Scientist: The target is a bacterial DUF971 family protein: MQNYIQVKKIWQENDRQLGIIWTDDRKDIFDVVVLRRKCPCALCIDEWTHEPKLKPEDVPETLRPLMIQSVGRYALNIQFDDGHTTGIYTFTYLRELADGA

The starting binder is a nanobody: QVQLQESGGGLVQAGGSLRLSCAASGGTVSDLSMAWFRQAPGKAREFAAGIERGGGSTDYEDSVKGRFTISRDNAKNTMYLQMNSLKPEDTAVYYCAADDGIILGRPDREELYDYWGKGTQVTVSS

Modelled complex:
């Protein structure tokens, strides 16, 4: 699997959304609540069944990001105000989430 | 609202040095992606140097590598461009630019930056 799409810029659009401009000039906006519900870390996804351990209703609609950081040039770490800090979202994964299809 | 003010421009002989300053207000320089652009007479504005938010990586246009150094002083909330071994082709208006997003890859496009200073003139005589 090859990742040829890269990120130009990541920003916080508002208290509840972040944005990404990709190298193909596409712009995608992500709801932080949706990102939290789809966190790929081992606390949130069962490693054997690949089913979510996190119930969507346990993520409040008022969730805010506390910090957004790049991880190298391949991923994003988001620290959420619910105390969850272990989420590392590869840009490949974020692009797949944005594609939704 | 981030505001940027450049200073330190002037007239200098070829081979000389200048240090440009970009003072920021309404934001903290360590939290900004920042860059210097320049516009020579009759030419499009072009990237000269950039520095990532968080104080890490720098990038330079090829013609200034080894001669220009971009830096920040967090205590003074100011970005600098140290320009050494100046050449007449470095004559331009120099602009400070900033953005509060994370810029990855090449930082050399004007549209990546939301905040701009008014510019400072640098003239290098032969």
């Amino acid at each position: 699997m090859q990742n040829y799409i890269q990120v130009k810029k990541i920003w916080q659009e508002n208290d509840r959304q972040l944005g990404i401009i990709w190298t193909d000039d596409r712009k995608d906006i992500f709801d932080v609540v949706v990102l939290r519900r789809k966190c790929p870390c081992a606390l949130c996804i069962d490693e054997w069944t690949h089913e979510p351990k996190l119930k969507p209703e346990d993520v409040p609609e008022t969730l805010r990001p506390l910090m957004i950081q790049s991880v190298g040039r391949y991923a994003l770490n988001i620290q959420f105000d619910d105390g969850h800090t272990t989420g590392i979202y590869t840009f490949t994964y974020l692009r797949e989430l944005a594609d939704g299809a | 609202q981030v505001q940027l003010q450049e200073s330190g421009g002037g007239l200098v002989q070829a081979g000389g040095s200048l240090r440009l300053s970009c003072a920021a207000s309404g934001g903290t320089v360590s939290d900004l992606s920042m860059a210097w652009f320049r516009q020579a007479p009759g030419k499009a504005r072009e990237f000269a140097a950039g520095i990532e938010r968080g104080g890490g990586s720098t990038d330079y246009e090829d013609s200034v590598k080894g001669r220009f150094t971009i830096s920040r002083d967090n205590a003074k909330n100011t970005m600098y461009l140290q320009m050494n071994s100046l050449k007449p082709e470095d004559t331009a208006v120099y602009y400070c630019a900033a953005d509060d997003g994370i810029i990855l890859g090449r930082p050399d496009r004007e549209e990546l930056y939301d905040y701009w200073g008014k510019g400072t003139q640098v003239t290098v005589s032969s």

How does it sit?

Colleague: Its CDR3 loop lies along a target strand. Ile102 and Leu104 make backbone hydrogen bonds to the target's Ile10 and Lys8, and Asp99 forms a salt bridge with its Lys9. Numbering is sequential along each chain; every residue we name from 99 upward is in the binder's CDR3, and lower numbers are the target's. These structures and all effects on binding come from a model, with no assay behind them.

Scientist: The first candidate has I102W and G105M. Ile102 packs against the target's Ile68 and Gln69, while Gly105 grazes Val7 and Arg73. Is it at least as good as the parent, our best design so far?

Colleague: No, it is predicted to fall short. No reliable pose emerges, so contacts can't explain why.

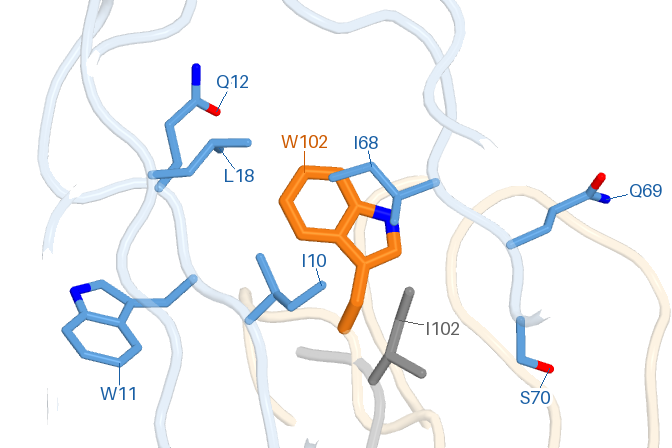
I102W near Ile10, Trp11 and Ile68, with the old side chain gray, the new one orange and target residues blue. Throughout, dashed lines are the polar contacts of just the one model drawn; only those that persist from model to model count as bonds in the text.

Scientist: Take D99L, G101Y, L104T and G105Q. Asp99 pairs with Lys9, Leu104 rests on Val7 and Phe91, and both glycines make only glancing contact. Does this stick better?

Colleague: No, predicted binding is worse, and the placement is uncertain. Losing the salt bridge's acid may contribute.

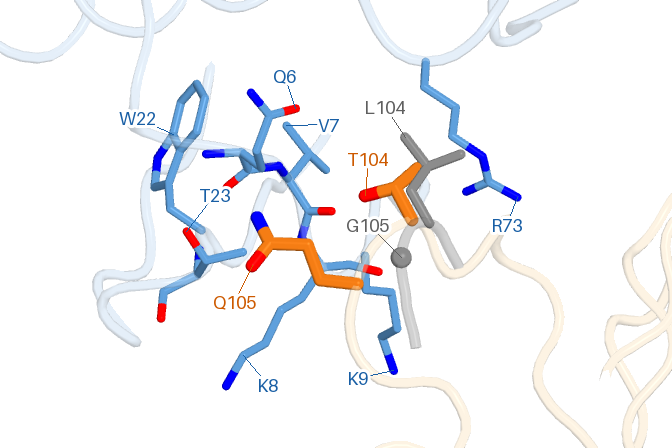
L104T and G105Q laid onto the parent's pose, near Val7, Lys8 and Arg73.

Scientist: L104Y and R109A replace that leucine and an arginine close to the target's like-charged Lys8. Do they undermine the parent?

Colleague: Yes, in the prediction, which finds no trustworthy pose. Any relief of charge repulsion apparently isn't enough.

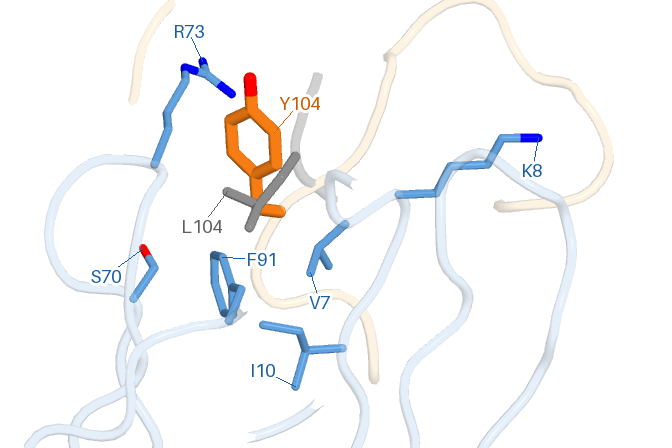
L104Y laid onto the parent's pose, near Val7 and Phe91.

Scientist: Is I102W alone, at the contact with Ile68 and Gln69, an upgrade?

Colleague: It is a predicted sideways move, so the parent stays. The pose shifts, and Trp102 keeps its backbone bond while packing on Ile10, Gln12 and Ile68. Leu104 leaves Val7 and Phe91, perhaps cancelling any gain.

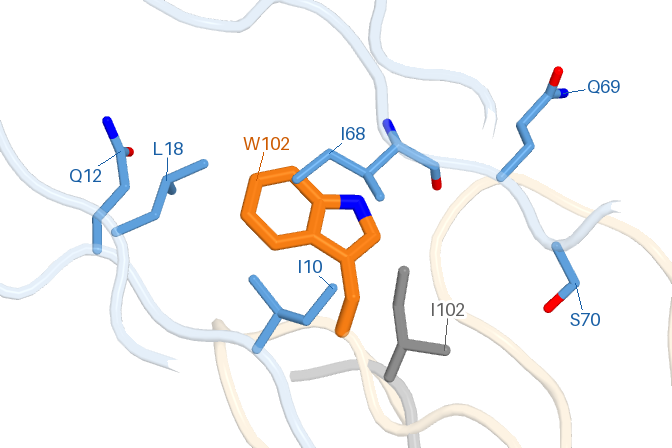
I102W near Ile10, Gln12 and Ile68.

Scientist: Evaluate I103K, L104G, R109E and L112Q. Ile103 packs on Lys9, Leu104 on Val7 and Phe91; Arg109 sits near Lys8, and Leu112's backbone bonds to Lys9.

Colleague: This probably underperforms by a wide margin, with no dependable pose. Stripping hydrophobic side chains and putting a lysine near the target's lysines are both plausible causes.

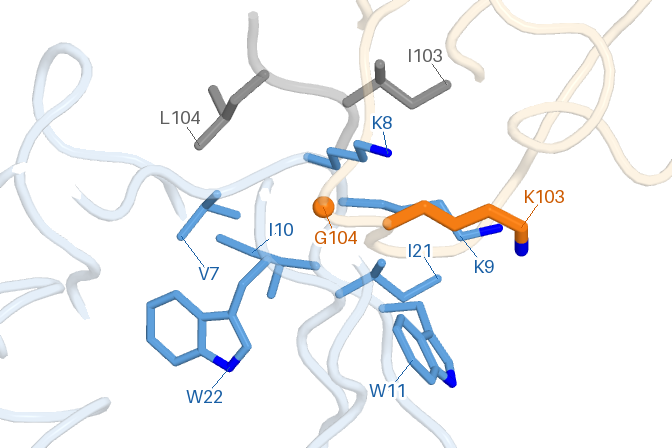
L104G and I103K laid onto the parent's pose, near Val7, Lys8 and Lys9.

Scientist: D99Y, I103F, L104Y and D114E change the salt bridge, those same packing residues at 103 and 104, and an aspartate brushing Lys9. Does this clear the parent's bar?

Colleague: No, it is expected to bind less well. The model can't place it confidently; the added rings may be hard to accommodate.

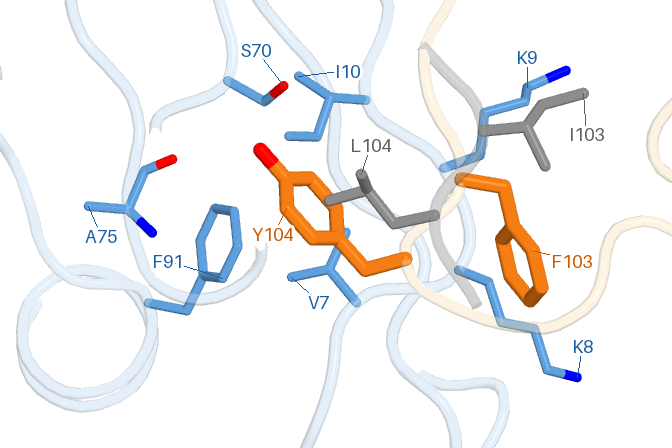
L104Y and I103F laid onto the parent's pose, near Val7, Lys9 and Phe91.

Scientist: D99Q, L104I, L112Y and D114L alter three residues around Lys9 and the leucine on Phe91. Do they improve binding?

Colleague: No, modelled binding weakens, again without a settled pose. Both acids near Lys9 are gone, though no edit can be singled out.

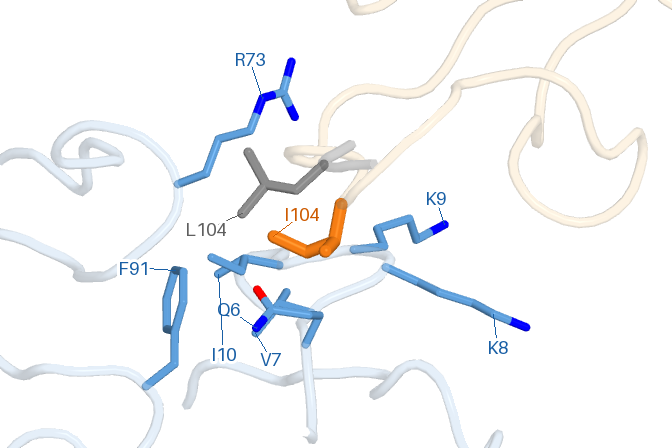
L104I laid onto the parent's pose, near Val7, Lys8 and Phe91.

Scientist: Now G101A, I102W, G105M and R109Q. Gly101 skims Ile10 and Trp11, Ile102 lies on Ile68 and Gln69, Gly105 skims Val7 and Arg73, and Arg109 is near Lys8. Does this undermine the parent?

Colleague: No, it is predicted to build on it, and becomes the parent. In a shifted pose, Ala101 packs on Lys9 and Trp11, and Trp102 on Trp11, Gln12, Pro65 and Ile68. Met105 covers Val7, Lys8, Arg73 and Phe91 and bonds to Lys8's backbone. Gln109 trades a like charge for a hydrogen bond to Lys8. I102W with G105M did worse earlier, so that pair seems to need one or both of the other edits.

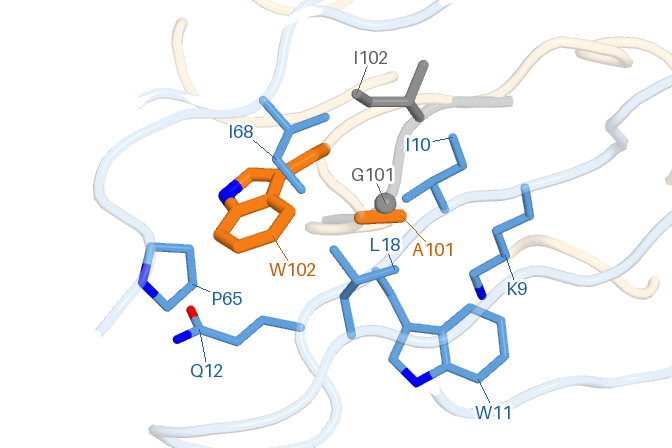
I102W and G101A near Lys9, Trp11, Gln12 and Pro65.

Scientist: Ala101 now rests on Lys9 and Trp11, and Asp114 forms a salt bridge with Lys9. Is A101T with D114N an upgrade?

Colleague: No, it is a large predicted downgrade, with no credible pose. Threonine's branch may crowd the site, or the lost charge may matter.

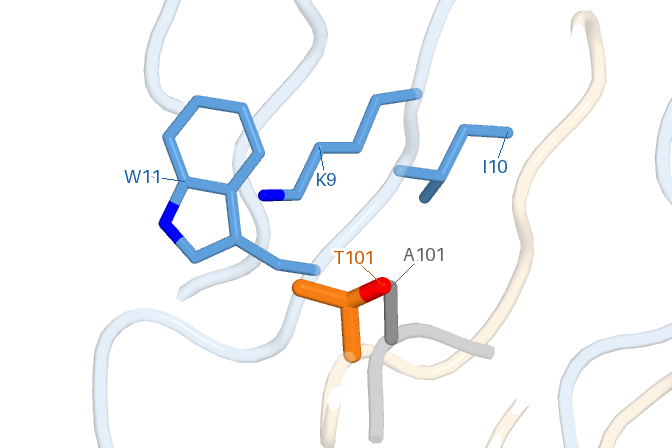
A101T near Lys9, Ile10 and Trp11.

Scientist: Evaluate I103L with L104I. In this parent, Ile103 bonds to Ile10's backbone and packs on Ile10, Ile68, Gln69 and Ser70, while Leu104 touches Lys9.

Colleague: It probably outperforms the parent by a lot, and both edits carry forward. Leu103 keeps the backbone bond, Ile10 and Ser70; Ile104 only grazes the lysines. Trp102 gains a hydrogen bond to Gln12 and Met105 reaches Ser70, though Asp114's salt bridge goes. Moving the side-chain branches may let the neighbours seat better.

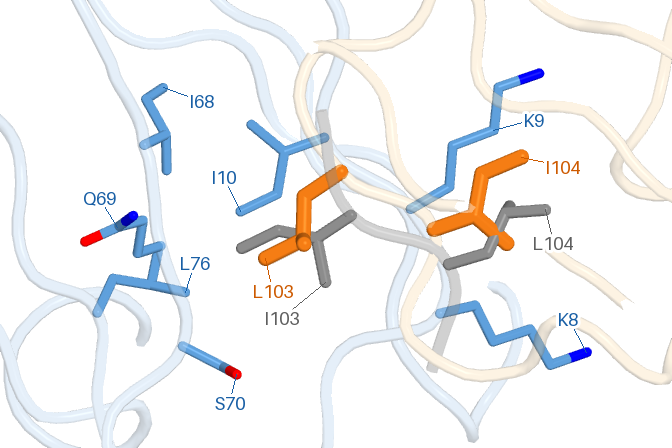
I103L and L104I near Lys9, Ile10 and Ser70.

Scientist: Next come W102V and L112S. Trp102 spans Trp11, Gln12 and Pro65 through Ile68; Leu112 packs on Lys8 and bonds to Lys9. Does this clear the bar?

Colleague: No, it falls far short in the model. Val102 loses Pro65 through Met67 and the Gln12 hydrogen bond, and Ser112 hardly reaches Lys9. Smaller side chains likely leave too much surface uncovered.

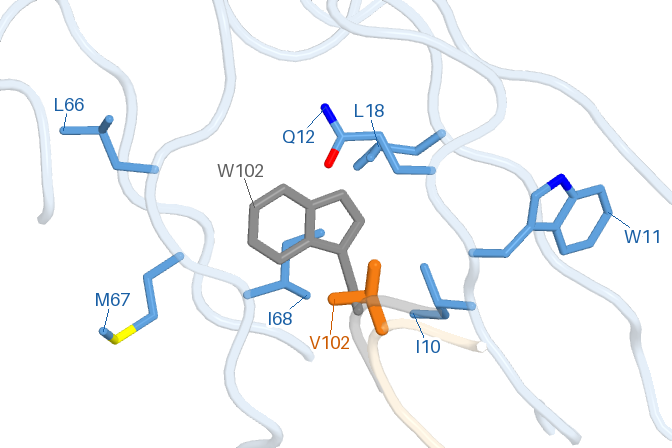
W102V near Trp11, Gln12 and Ile68.

Scientist: Arg106 packs on the target's Lys8. Does R106Y make the binder stick better?

Colleague: Yes, predicted binding improves, making this the parent. Tyr106 keeps Lys8 and adds Thr23, while Trp102 gains packing on Ile10. A neutral ring probably suits the lysine's hydrocarbon stem better than another positive residue does.

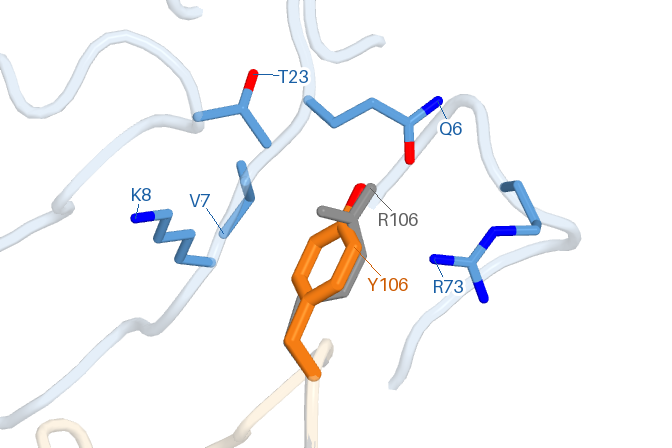
R106Y near Lys8 and Thr23.

Scientist: Leu103 sits on Ile10 and Ser70. Does L103Y undermine that?

Colleague: Yes, severely, by the prediction. Tyr103 keeps its contacts and adds Val7, but Trp102 loses its packing on Ile10 and Leu66 and its Gln12 hydrogen bond. The larger ring seems to unsettle its neighbour.

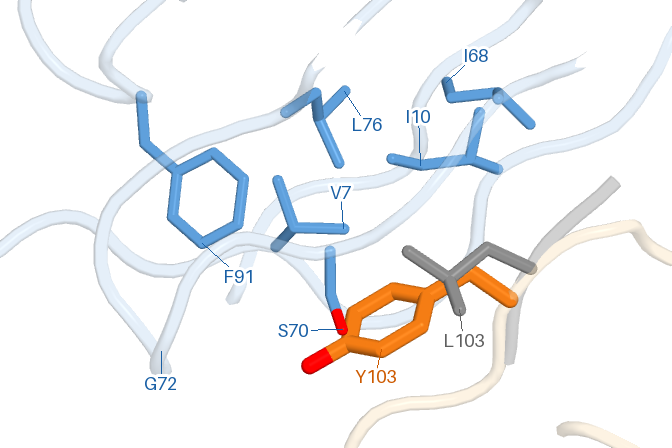
L103Y near Val7, Ile10 and Ser70.

Scientist: Is A101G, removing the methyl against Lys9 and Trp11, an upgrade?

Colleague: No, it is a predicted downgrade, even though Asp114's salt bridge returns. Gly101 just brushes Ile10 and Trp11. The methyl likely supplies useful packing and may stiffen the loop.

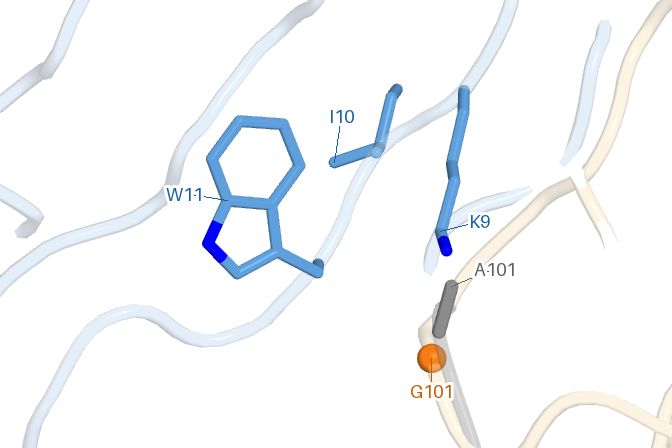
A101G near Lys9, Ile10 and Trp11.

Scientist: Evaluate M105P and Y106M. Met105 packs on Val7, Lys8 and Ser70 and bonds to Lys8's backbone; Tyr106 covers Lys8 and Thr23.

Colleague: This probably underperforms badly. Pro105 retains only a trace of contact with Val7, and Met106 keeps Lys8 but loses Thr23. Proline has no backbone NH to donate, which may disrupt pairing with the strand.

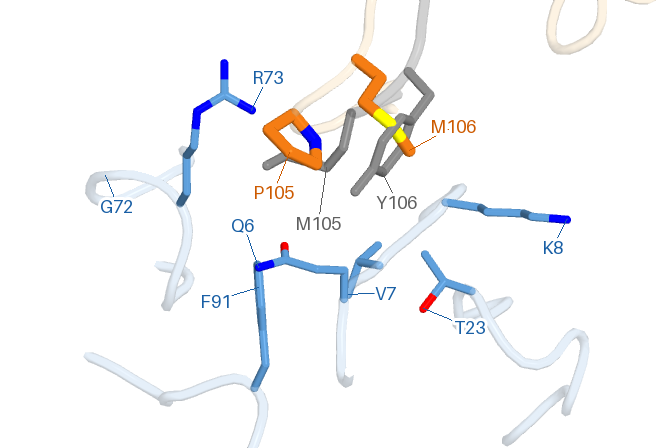
M105P and Y106M near Val7, Lys8 and Thr23.

Scientist: M105G and Y106R put the starting residues back at those same contacts. Does that meet the bar?

Colleague: No, it is predicted to fall well below it. The pose shifts, Gly105 merely grazes Ser70, and Arg106 bonds to Val7's backbone. Trp102 also loses Leu66, Met67 and its Gln12 hydrogen bond, suggesting that this pair helps position the whole loop.

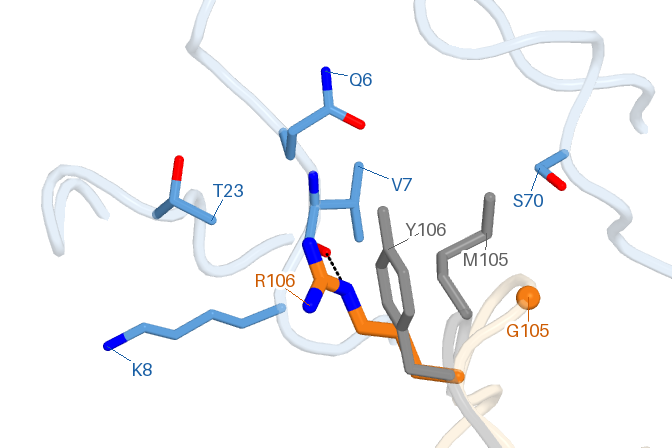
Y106R and M105G near Val7, Lys8 and Ser70, with the old binder laid onto the new pose.

Scientist: Glu111 lightly touches Lys8. Does E111H help it stick?

Colleague: No, computed binding stays roughly where it was, and the parent is kept. His111 is just as peripheral, which probably explains it.

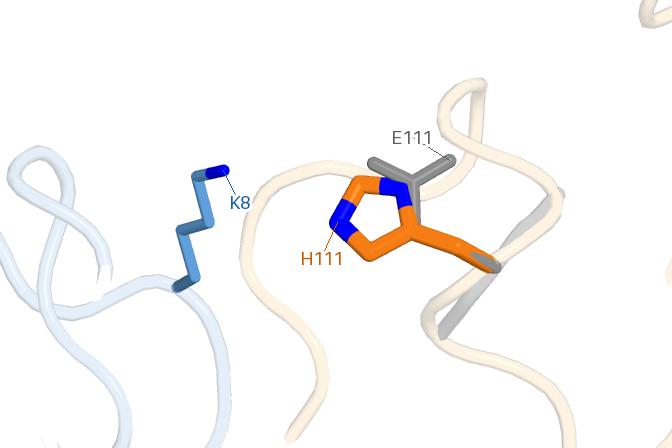
E111H near Lys8.

Scientist: Consider W102I, L103I, I104L and Q109R. Trp102 holds its broad patch, Leu103 packs on Ile10 and Ser70, Ile104 now packs on Lys9, and Gln109 bonds to Lys8. Do these reversions undermine the parent?

Colleague: Yes, the predicted loss is large. Ile102 gives up Pro65 through Met67, Ile103 adds Gln69, Leu104 only skims Lys8, and Arg109 restores the like charge. Lost packing and repulsion may both contribute.

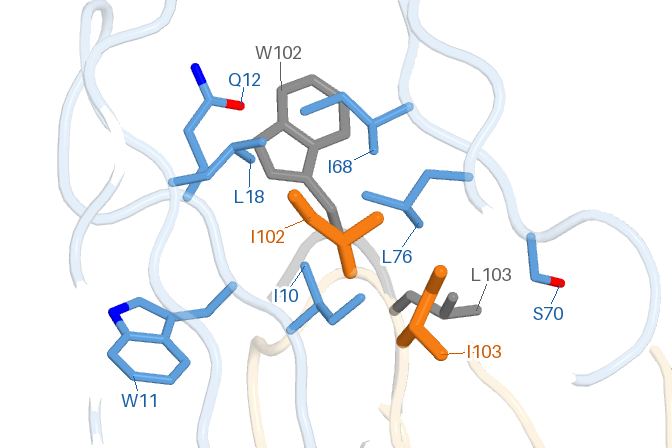
W102I and L103I near Ile10, Gln12 and Ile68.

Scientist: Ile104 rests on Lys9, and Tyr106 on Lys8 and Thr23. Is I104Y with Y106V an upgrade?

Colleague: No, it is a steep predicted downgrade. Tyr104 packs on Val7 and Ile10 and bonds to Ile10's backbone, while Val106 packs on and backbone-bonds to Lys8. Trp102 loses Pro65, and Ala101 loses Trp11. The loop appears to pair differently with the strand, at their expense.

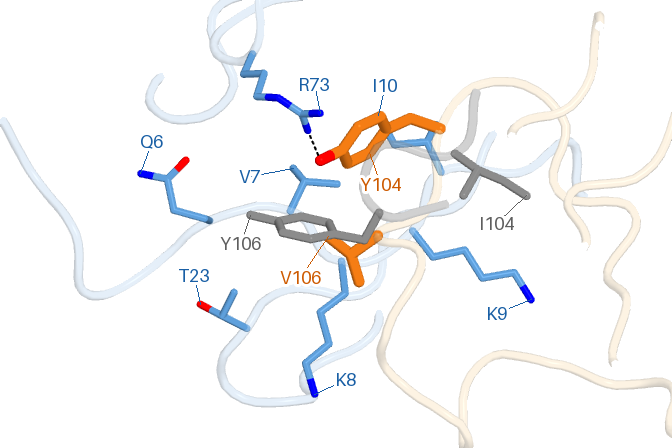
I104Y and Y106V near Val7, Lys8 and Ile10.

Scientist: Which design comes out best overall?

Colleague: The one carrying G101A, I102W, I103L, L104I, G105M, R106Y and R109Q: QVQLQESGGGLVQAGGSLRLSCAASGGTVSDLSMAWFRQAPGKAREFAAGIERGGGSTDYEDSVKGRFTISRDNAKNTMYLQMNSLKPEDTAVYYCAADDAWLIMYPDQEELYDYWGKGTQVTVSS

It is predicted to bind far better than the start, with a confidently modelled interface.

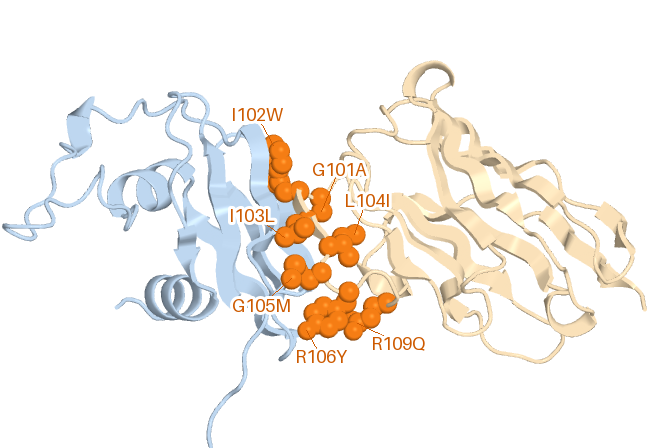
The final complex, target pale blue and binder pale orange, with side chains that differ from the start as orange spheres.

Scientist: So what does this target want?

Colleague: The predictions favor a CDR3 that pairs with the target's backbone at Lys8 and Ile10, through binder positions 102, 103 and 105, and packs around those bonds. They favor alanine at 101 against Trp11, and tryptophan at 102 reaching from Gln12 to Pro65 through Ile68. Leucine at 103 with isoleucine at 104, and a long hydrophobic methionine at 105, complete that stretch, though these arrived in combinations.

Around the target's Lys8, they favor neutral partners: tyrosine at 106, glutamine at 109 and leucine at 112. Asp99 keeps its salt bridge with Lys9, while Asp114's appears dispensable and position 111 tolerates histidine.

They argue against glycine at 101, tyrosine at 103 and arginine at 106. On evidence from combined edits only, also avoid shrinking 102, tyrosine at 104, proline or glycine at 105, and arginine at 109. An added contact seems of little use if it unseats Trp102.